# Binding a helical surface of a Bacteroidia F-box protein

The site on this F-box domain-containing protein from Bacteroidia posed a mixed chemical problem: a binder had to cover nonpolar helical surfaces while accommodating the histidines, tyrosines and charged residues among them. All structures and binding changes here were computed, not observed.

Target: MPTKGLKKYLKTLSTEELINHIVDLDRKYKQVQEHHEVYLASDLSKFIEKQKEIIKNEFFPIRGLPKMRLSVARKAISDAKKMEFPPEAMADLMLVYVETGVNFANDFGDNNESFYDSMEKMYRDALIFIHIEGLQEKFKESAWEIVEKANDTGWGFHETLSDFFFEYYS

Starting minibinder: MNLEEYRALRAQVREQLIDAIVEYEEDLEEYARMVEEAGTEEDEEAIEEYLDTLSEQFPYILNKAAKLVAVDEKIAELEAELN

Predicted structure:
Amino acid sequence: MPTKGLKKYLKTLSTEELINHIVDLDRKYKQVQEHHEVYLASDLSKFIEKQKEIIKNEFFPIRGLPKMRLSVARKAISDAKKMEFPPEAMADLMLVYVETGVNFANDFGDNNESFYDSMEKMYRDALIFIHIEGLQEKFKESAWEIVEKANDTGWGFHETLSDFFFEYYS
Amino acid sequence: MNLEEYRALRAQVREQLIDAIVEYEEDLEEYARMVEEAGTEEDEEAIEEYLDTLSEQFPYILNKAAKLVAVDEKIAELEAELN
């Protein structure tokens, strides 16, 4: 079909009809459909792991001292959002940011106020996102586990995370 | 965002989706031709590379379709709130 004719036709379709058309295209060639399934699973998995590595490397690099560039770690999350990660992967990634910060605080202990403020904000943002997306049961245990890990890090940090947890899981 | 802003977003997302579908469908037609005409190992390598190209396009299409559905649902919610 000529490009002009195809585009003109598609412009007449409803959202549901466009989705049905996409489904029809996906089913048209079995080899293509199967290639997509393998490719998508591999590509998403690799990208998720890459974003987690970016975050972890700021606090636990293979070589040298932690750089702790919070903006770099947060950019990994915003990049995932721009790529429209599935909600479960987004929630997981946001919690990895907080968990990594908690682990770092446990290992090294001496951090400034902006470090803890960033972890607290991301924790609350993750809980809000989890609640909006209906993922409460899936992430309840891991979200609480982060609070438990923070128990030894400092007086105000653990209490703030705990307060946020019970704001959304009461 | 208000109702008019969501309607503008819908128009943008819909145009992006349609353009991506057009490109993808044309590339599927080329894939079908390549498979029909294949006879050599070099042809099979070209087909595999083309399959990668198709797979790189498809996530964008899926993401735009999902966003269009979400925007439609939000518009419906906002329209219901006006009544």

Each trial altered the parent, the best design so far. Swapped residues belong to the binder, and the partners named for them belong to the target.

## The middle of helix 2

Trial 1 made the swaps A32->P/E56->I/P59->F/Y60->V. A32 had touched Y29, E56 had hydrogen-bonded to Y39, P59 had rested on L40, and Y60 had no steady partner. The mutant was predicted to bind more avidly than the starting design and became the parent. P32 kept Y29, I56 reached F47, D79 and M83, F59 covered L40, L44, F47 and M83, and V60 met K82. Burying this largely nonpolar patch probably helped, though no swap was isolated.

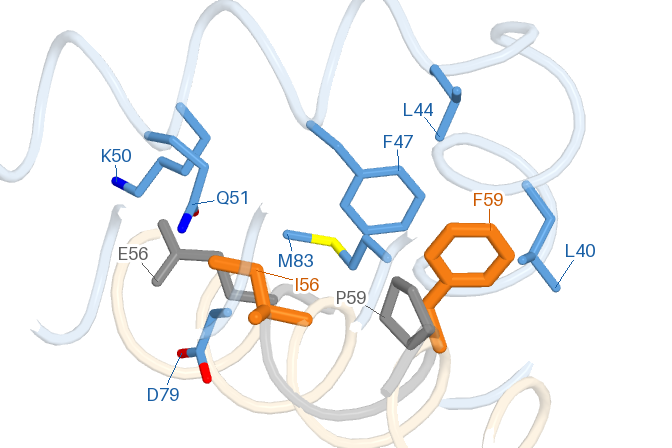
E56->I/P59->F near target L40, L44, F47 and M83, with the old binder overlaid on the new pose (old side chains gray, new orange, target blue). Dashes in these pictures mark polar contacts in a single prediction; the discussion ignores those that don't recur across predictions.

Trial 2 introduced I61->A/A70->E. I61 had leaned on I22, while A70 lacked a steady contact. Carrying both swaps, the binder formed a stronger modelled interaction and became the parent. A61 only grazed I22 and E70 found no partner, but binder L17 and I21 gained target L18. A smaller residue 61 may have let helix 1 settle closer.

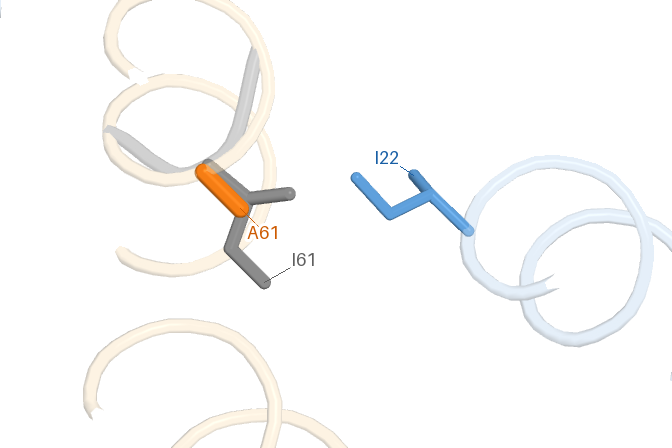
I61->A beside target I22.

Trial 3 tested S55->R/L68->F. S55 had hydrogen-bonded to H35 and H36 beside Y39, and L68 had touched T15. The variant was predicted to bind far less avidly than the parent. F68 kept T15, whereas R55 lay against the histidines, Y39 and F47 without those hydrogen bonds. Arginine was probably too bulky here.

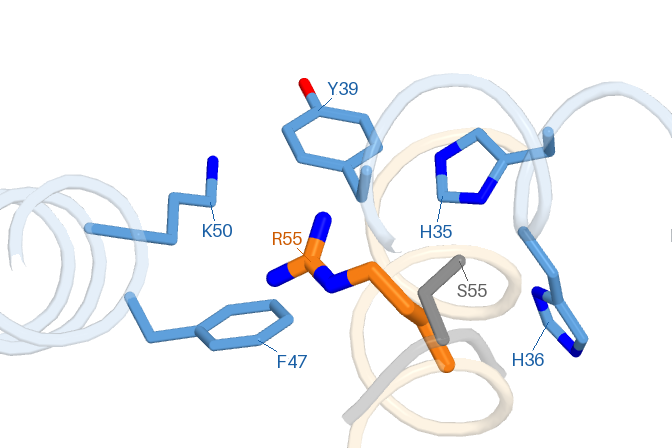
S55->R among target H35, H36, Y39 and F47.

Trial 4 combined E29->D/E45->Q/L54->N/F59->M. E29 had brushed K28, E45 had paired with R63, L54 had touched V32, and F59 had covered the nonpolar patch. The mutant was expected to bind far less avidly. Although D29 paired with K28 and N54 bonded to H36, Q45 lost the salt bridge, N54 left V32, and M59 missed L44 and F47. The polar gains apparently could not replace nonpolar burial.

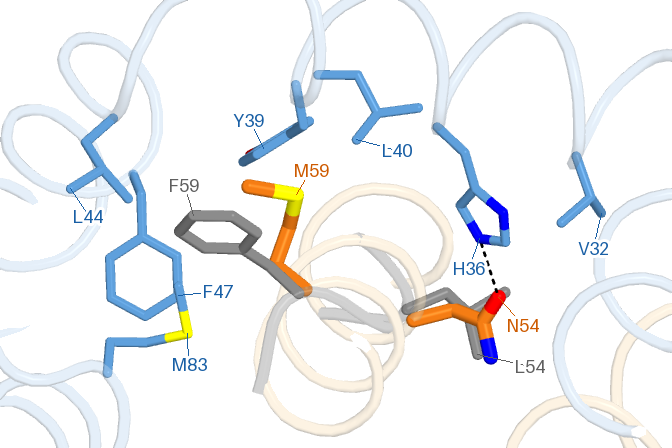
L54->N/F59->M with target V32, H36, L40, L44 and F47.

Trial 5 made Y24->H/F59->Q. Y24 had touched L25 and hydrogen-bonded to H36, while F59 had spanned L40, L44, F47 and M83. With these swaps, the computed interaction was weaker than the parent's. H24 kept only L25, and Q59 only L40 and M83, suggesting that the larger aromatics supplied useful reach.

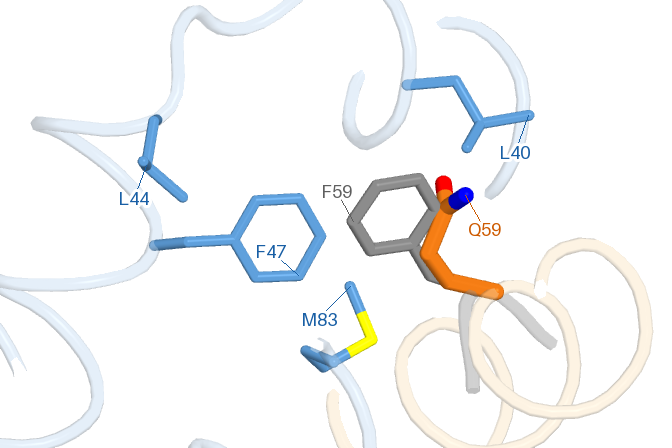
F59->Q facing target L40, L44, F47 and M83.

## The charged rim and the central helix faces

Trial 6 tested E42->N/E49->P. E42 had skimmed R63, and E49 had sat near the like-charged E53. The variant was expected to bind about as well as the parent, which was retained. N42 had no steady partner, P49 grazed K50, and binder E45 lost target R63. Either these rim charges mattered little or their effects cancelled.

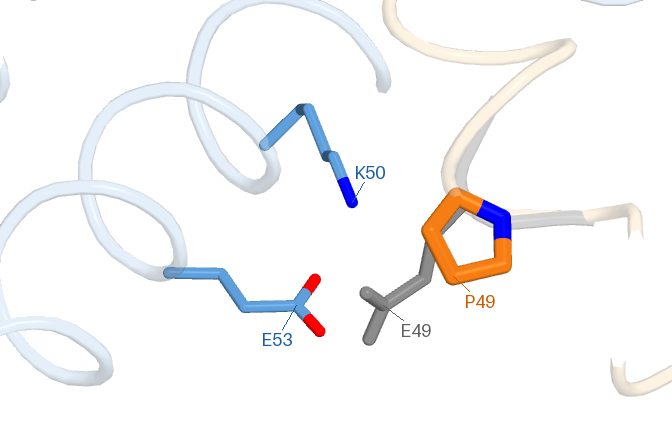
E49->P near target K50 and E53.

Trial 7 introduced I21->V/S55->N. I21 had contacted L10, L18 and I22, and S55 had bonded to H35 and H36. The mutant was predicted to bind far less avidly. V21 lost L18, while N55 kept both histidine bonds and added contacts, including F47. Binder D52 lost its bond to target Y39. Reduced burial or crowding around residue 55 may have been responsible.

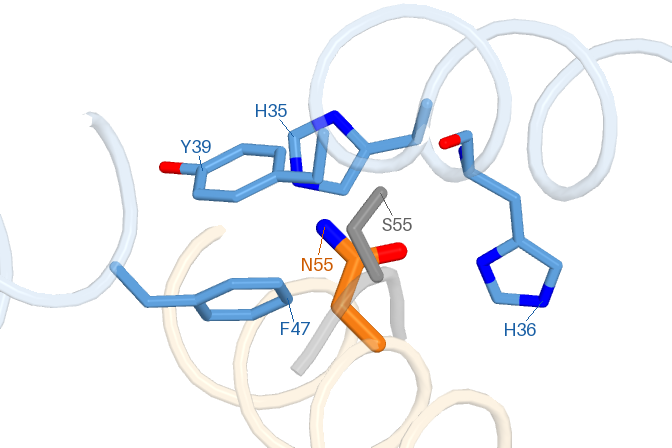
S55->N among target H35, H36, Y39 and F47.

Trial 8 made V60->Y/N63->Q. V60 had touched K82, and N63 had hydrogen-bonded to its backbone. The resulting binder formed a far weaker predicted interaction. Y60 still met K82, Q63 shifted its bond to the M83 backbone, and binder I56 lost target D79. Extra bulk may have displaced the helix, though these modest changes hardly explained the drop.

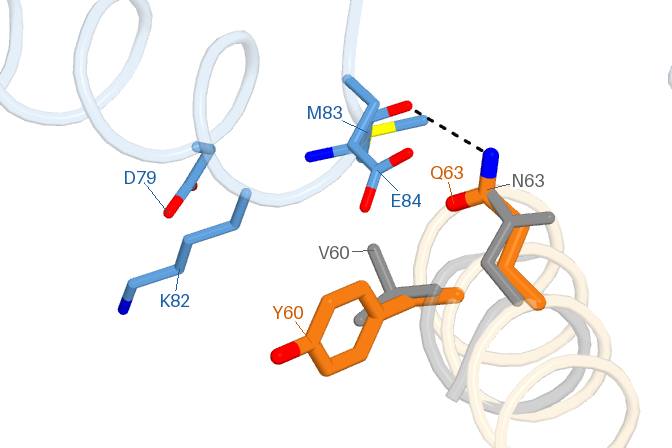
V60->Y/N63->Q near target D79, K82, M83 and E84.

Trial 9 tested D52->M/A61->H. D52 had hydrogen-bonded to H35 and Y39 and paired with K50, while A61 had grazed I22. The variant was predicted to bind less avidly than the parent. M52 lay against Y39, F47 and K50 without polar bonds, and H61 pressed on I22 as binder I21 lost target L18. Either loss could have contributed.

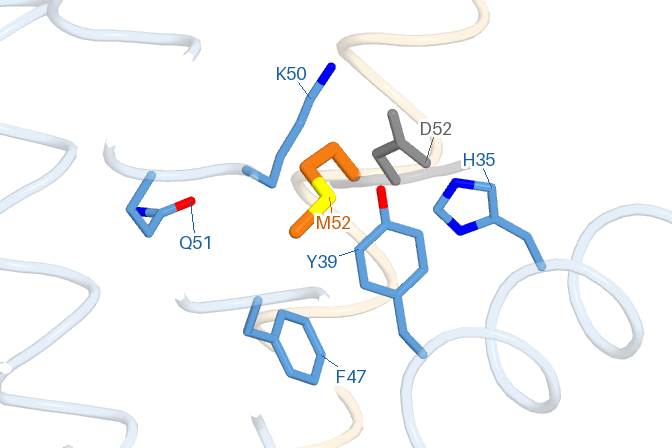
D52->M with target H35, Y39, F47 and K50.

Trial 10 introduced I21->F/L54->M. I21 had nestled among L10, L18 and I22, and L54 against V32. The mutant was expected to bind less avidly. F21 added H21 and L25, and M54 kept V32, but binder I18 lost target L18 and binder N63 lost its backbone bond. The ring may have gained contacts by pushing other residues away.

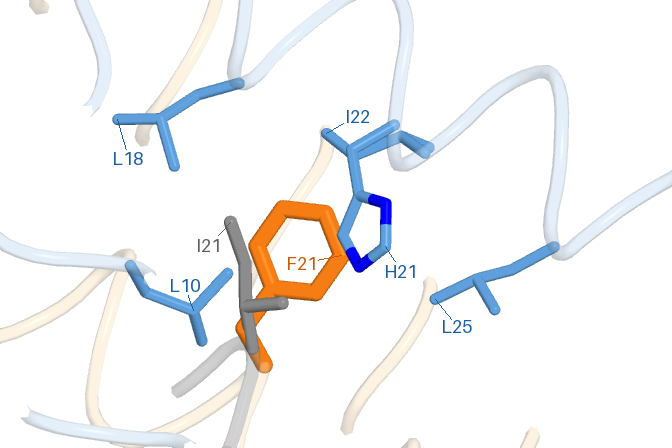
I21->F among target L10, L18, H21, I22 and L25.

## Helix 1 and its helix 2 neighbours

Trial 11 made I18->P/E23->F. I18 had touched L10, K11 and L18, and E23 had formed a salt bridge with K75. Carrying these swaps, the binder had a far weaker modelled interaction. P18 lost L18, F23 moved to D79 and K82, and binder R14 lost its bond to target K11. Proline, lacking a backbone NH, probably distorted helix 1.

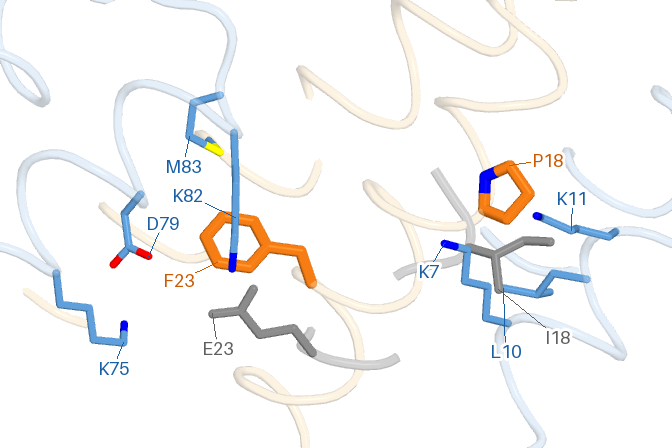
I18->P/E23->F with target L10, K11, K75, D79 and K82.

Trial 12 tested I56->D/K64->D. I56 had contacted F47, D79 and M83, whereas K64 had no steady partner. The variant was computed to bind less avidly. D56 traded those contacts for a hydrogen bond to Y39, resembling the starting glutamate, and D64 remained unengaged. An acid seemed poorly suited to a nonpolar patch bordered by target D79.

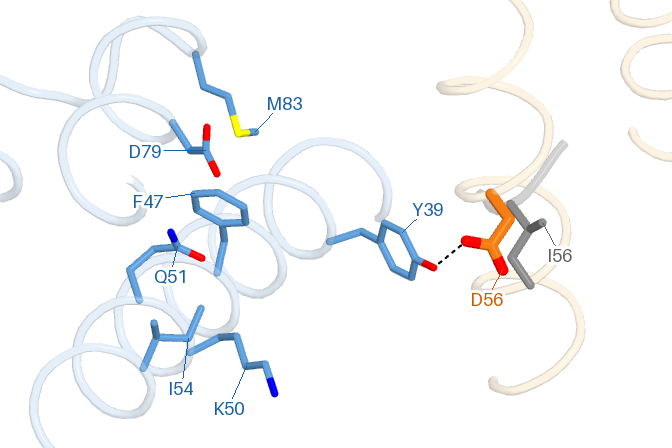
I56->D near target Y39, F47, D79 and M83.

Trial 13 introduced R14->G/N63->Y. Both old residues had hydrogen-bonded to target backbone, R14 at K11 and L13, and N63 at K82. The mutant was predicted to bind less avidly than the parent. G14 made no steady contact, and Y63 rested on M83. Losing those bonds was a plausible cost, and glycine may also have loosened the helix.

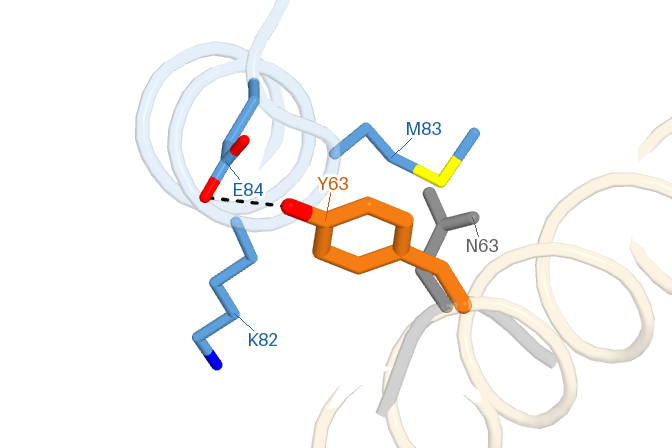
N63->Y beside target K82, M83 and E84.

Trial 14 made E25->N/V60->A. E25 had touched L6 and L25 and bonded to H21, while V60 had met K82. With both shortened, the computed interaction was weaker. N25 kept the leucines but lost H21, A60 scarcely reached K82, and binder F59 lost target F47. Insufficient reach was a likely cause.

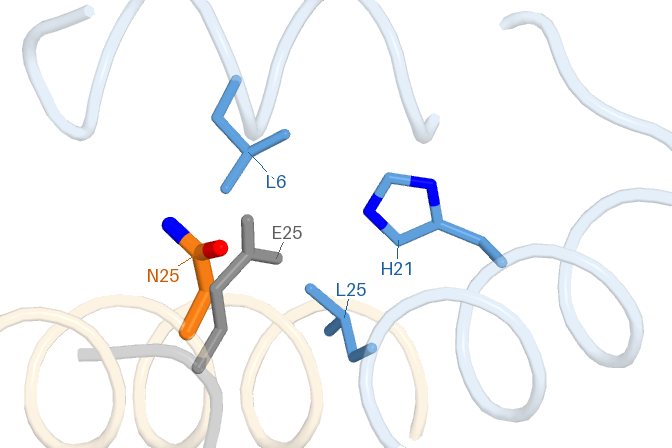
E25->N with target L6, H21 and L25.

## The histidine pair and the polar edges

Trial 15 combined R10->Q/L51->Q/S55->D/A61->Y. R10 had bonded to T15, L51 had touched V32 and H35, S55 had bonded to H35 and H36, and A61 had brushed I22. The variant was predicted to bind far less avidly. Q10 and Q51 largely disengaged, D55 kept H35 and paired with K50, and Y61 bonded to H36 while binder Y24 switched to target H35. The rearranged network probably fitted poorly, but no single swap could be blamed.

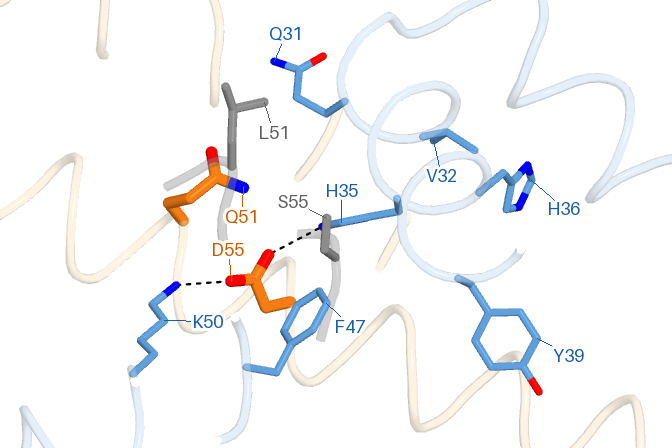
L51->Q/S55->D near target V32, H35, H36 and K50.

Trial 16 introduced Y50->F/N63->K. Y50 had no steady partner, and N63 had bonded to the K82 backbone. The mutant was expected to bind more avidly and became the parent. F50 stayed unengaged, while K63 lay along M83 and formed a salt bridge with E84. Charge pairing may have helped, although an indirect effect of F50 remained possible.

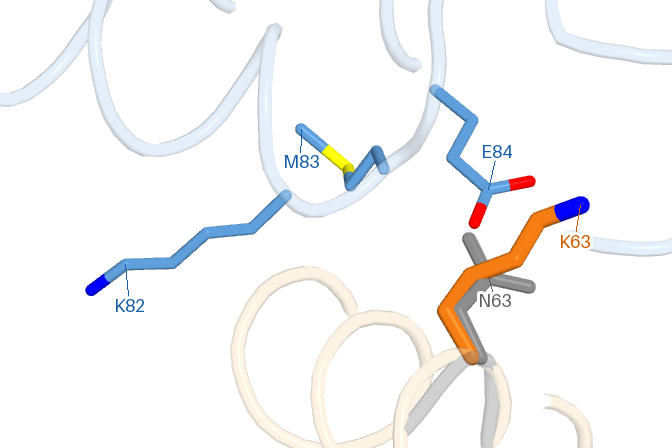
N63->K beside target K82, M83 and E84.

Trial 17 made R14->H/D52->E. R14 had bonded to the K11 and L13 backbone, and D52 had engaged H35, Y39 and K50. The altered binder formed a far weaker predicted interaction than its parent. H14 made only glancing contacts, and E52 merely rested on Y39. Since glutamate preserved the charge, side-chain geometry appeared to matter for these bonds.

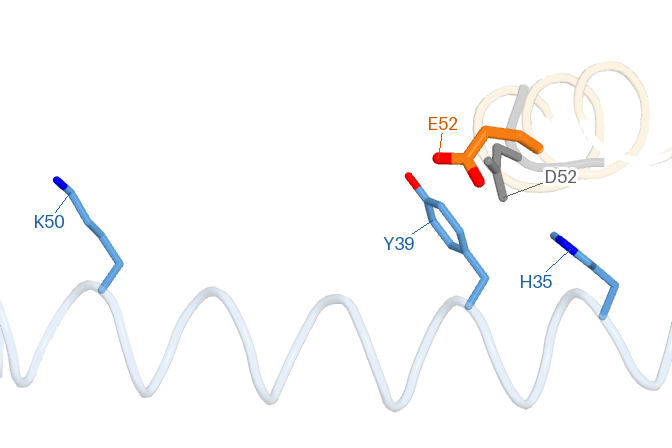
D52->E with target H35, Y39 and K50.

Trial 18 tested D19->V/E49->T. D19 had paired with K7, and E49 with K50 while lying near E53. The variant was predicted to bind about as well as the parent and was not kept. V19 and T49 only brushed those lysines. These salt bridges probably added little, or relief of repulsion from target E53 offset their loss.

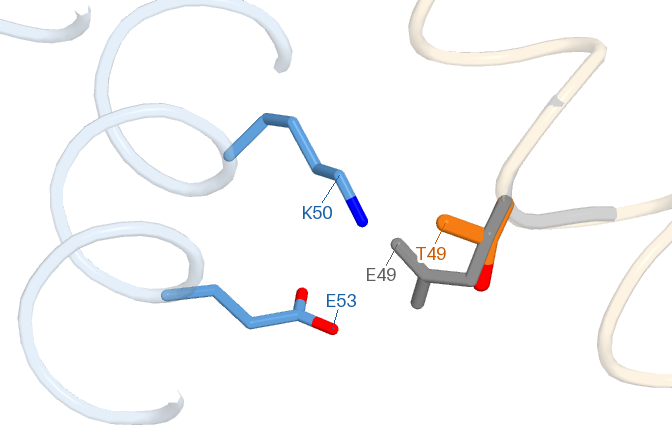
E49->T near target K50 and E53.

## The whole interface

The best design came from trial 16, carried A32->P/Y50->F/E56->I/P59->F/Y60->V/I61->A/N63->K/A70->E, and was predicted to bind far more strongly than the start.

Final sequence: MNLEEYRALRAQVREQLIDAIVEYEEDLEEYPRMVEEAGTEEDEEAIEEFLDTLSIQFFVALKKAAKLVEVDEKIAELEAELN

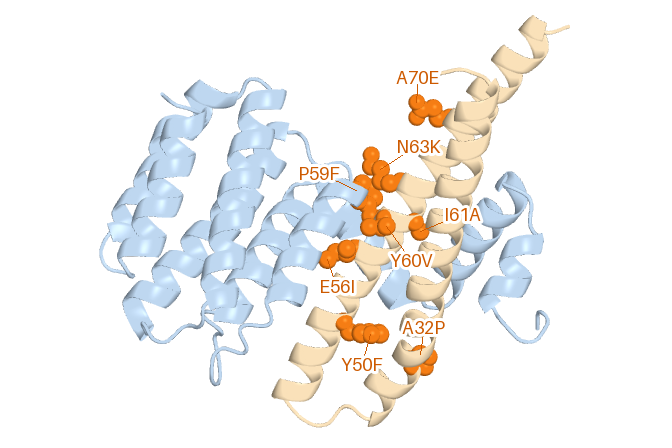
The final complex, with the target pale blue, the binder pale orange and side chains changed from the start as orange spheres.

Because swaps always came together, preferences at single positions remained inferences. The predictions favored nonpolar binder residues I56 and F59 over the patch around target F47 and M83, flanked by medium-sized V60, small A61 and a K63 that reached target E84. Elsewhere they favored aliphatic I18 and I21 against target L10 and L18, and L51 and L54 against target V32.

For polar contacts, they favored binder D52 and S55 at target H35, H36 and Y39, with binder R14, Y24 and E25 long enough to keep their hydrogen bonds. Binder positions 19, 42 and 49 tolerated change. The predictions disfavored bulk at 55 or 61, polar residues at 56 or 59, and proline or glycine in the middle of helix 1.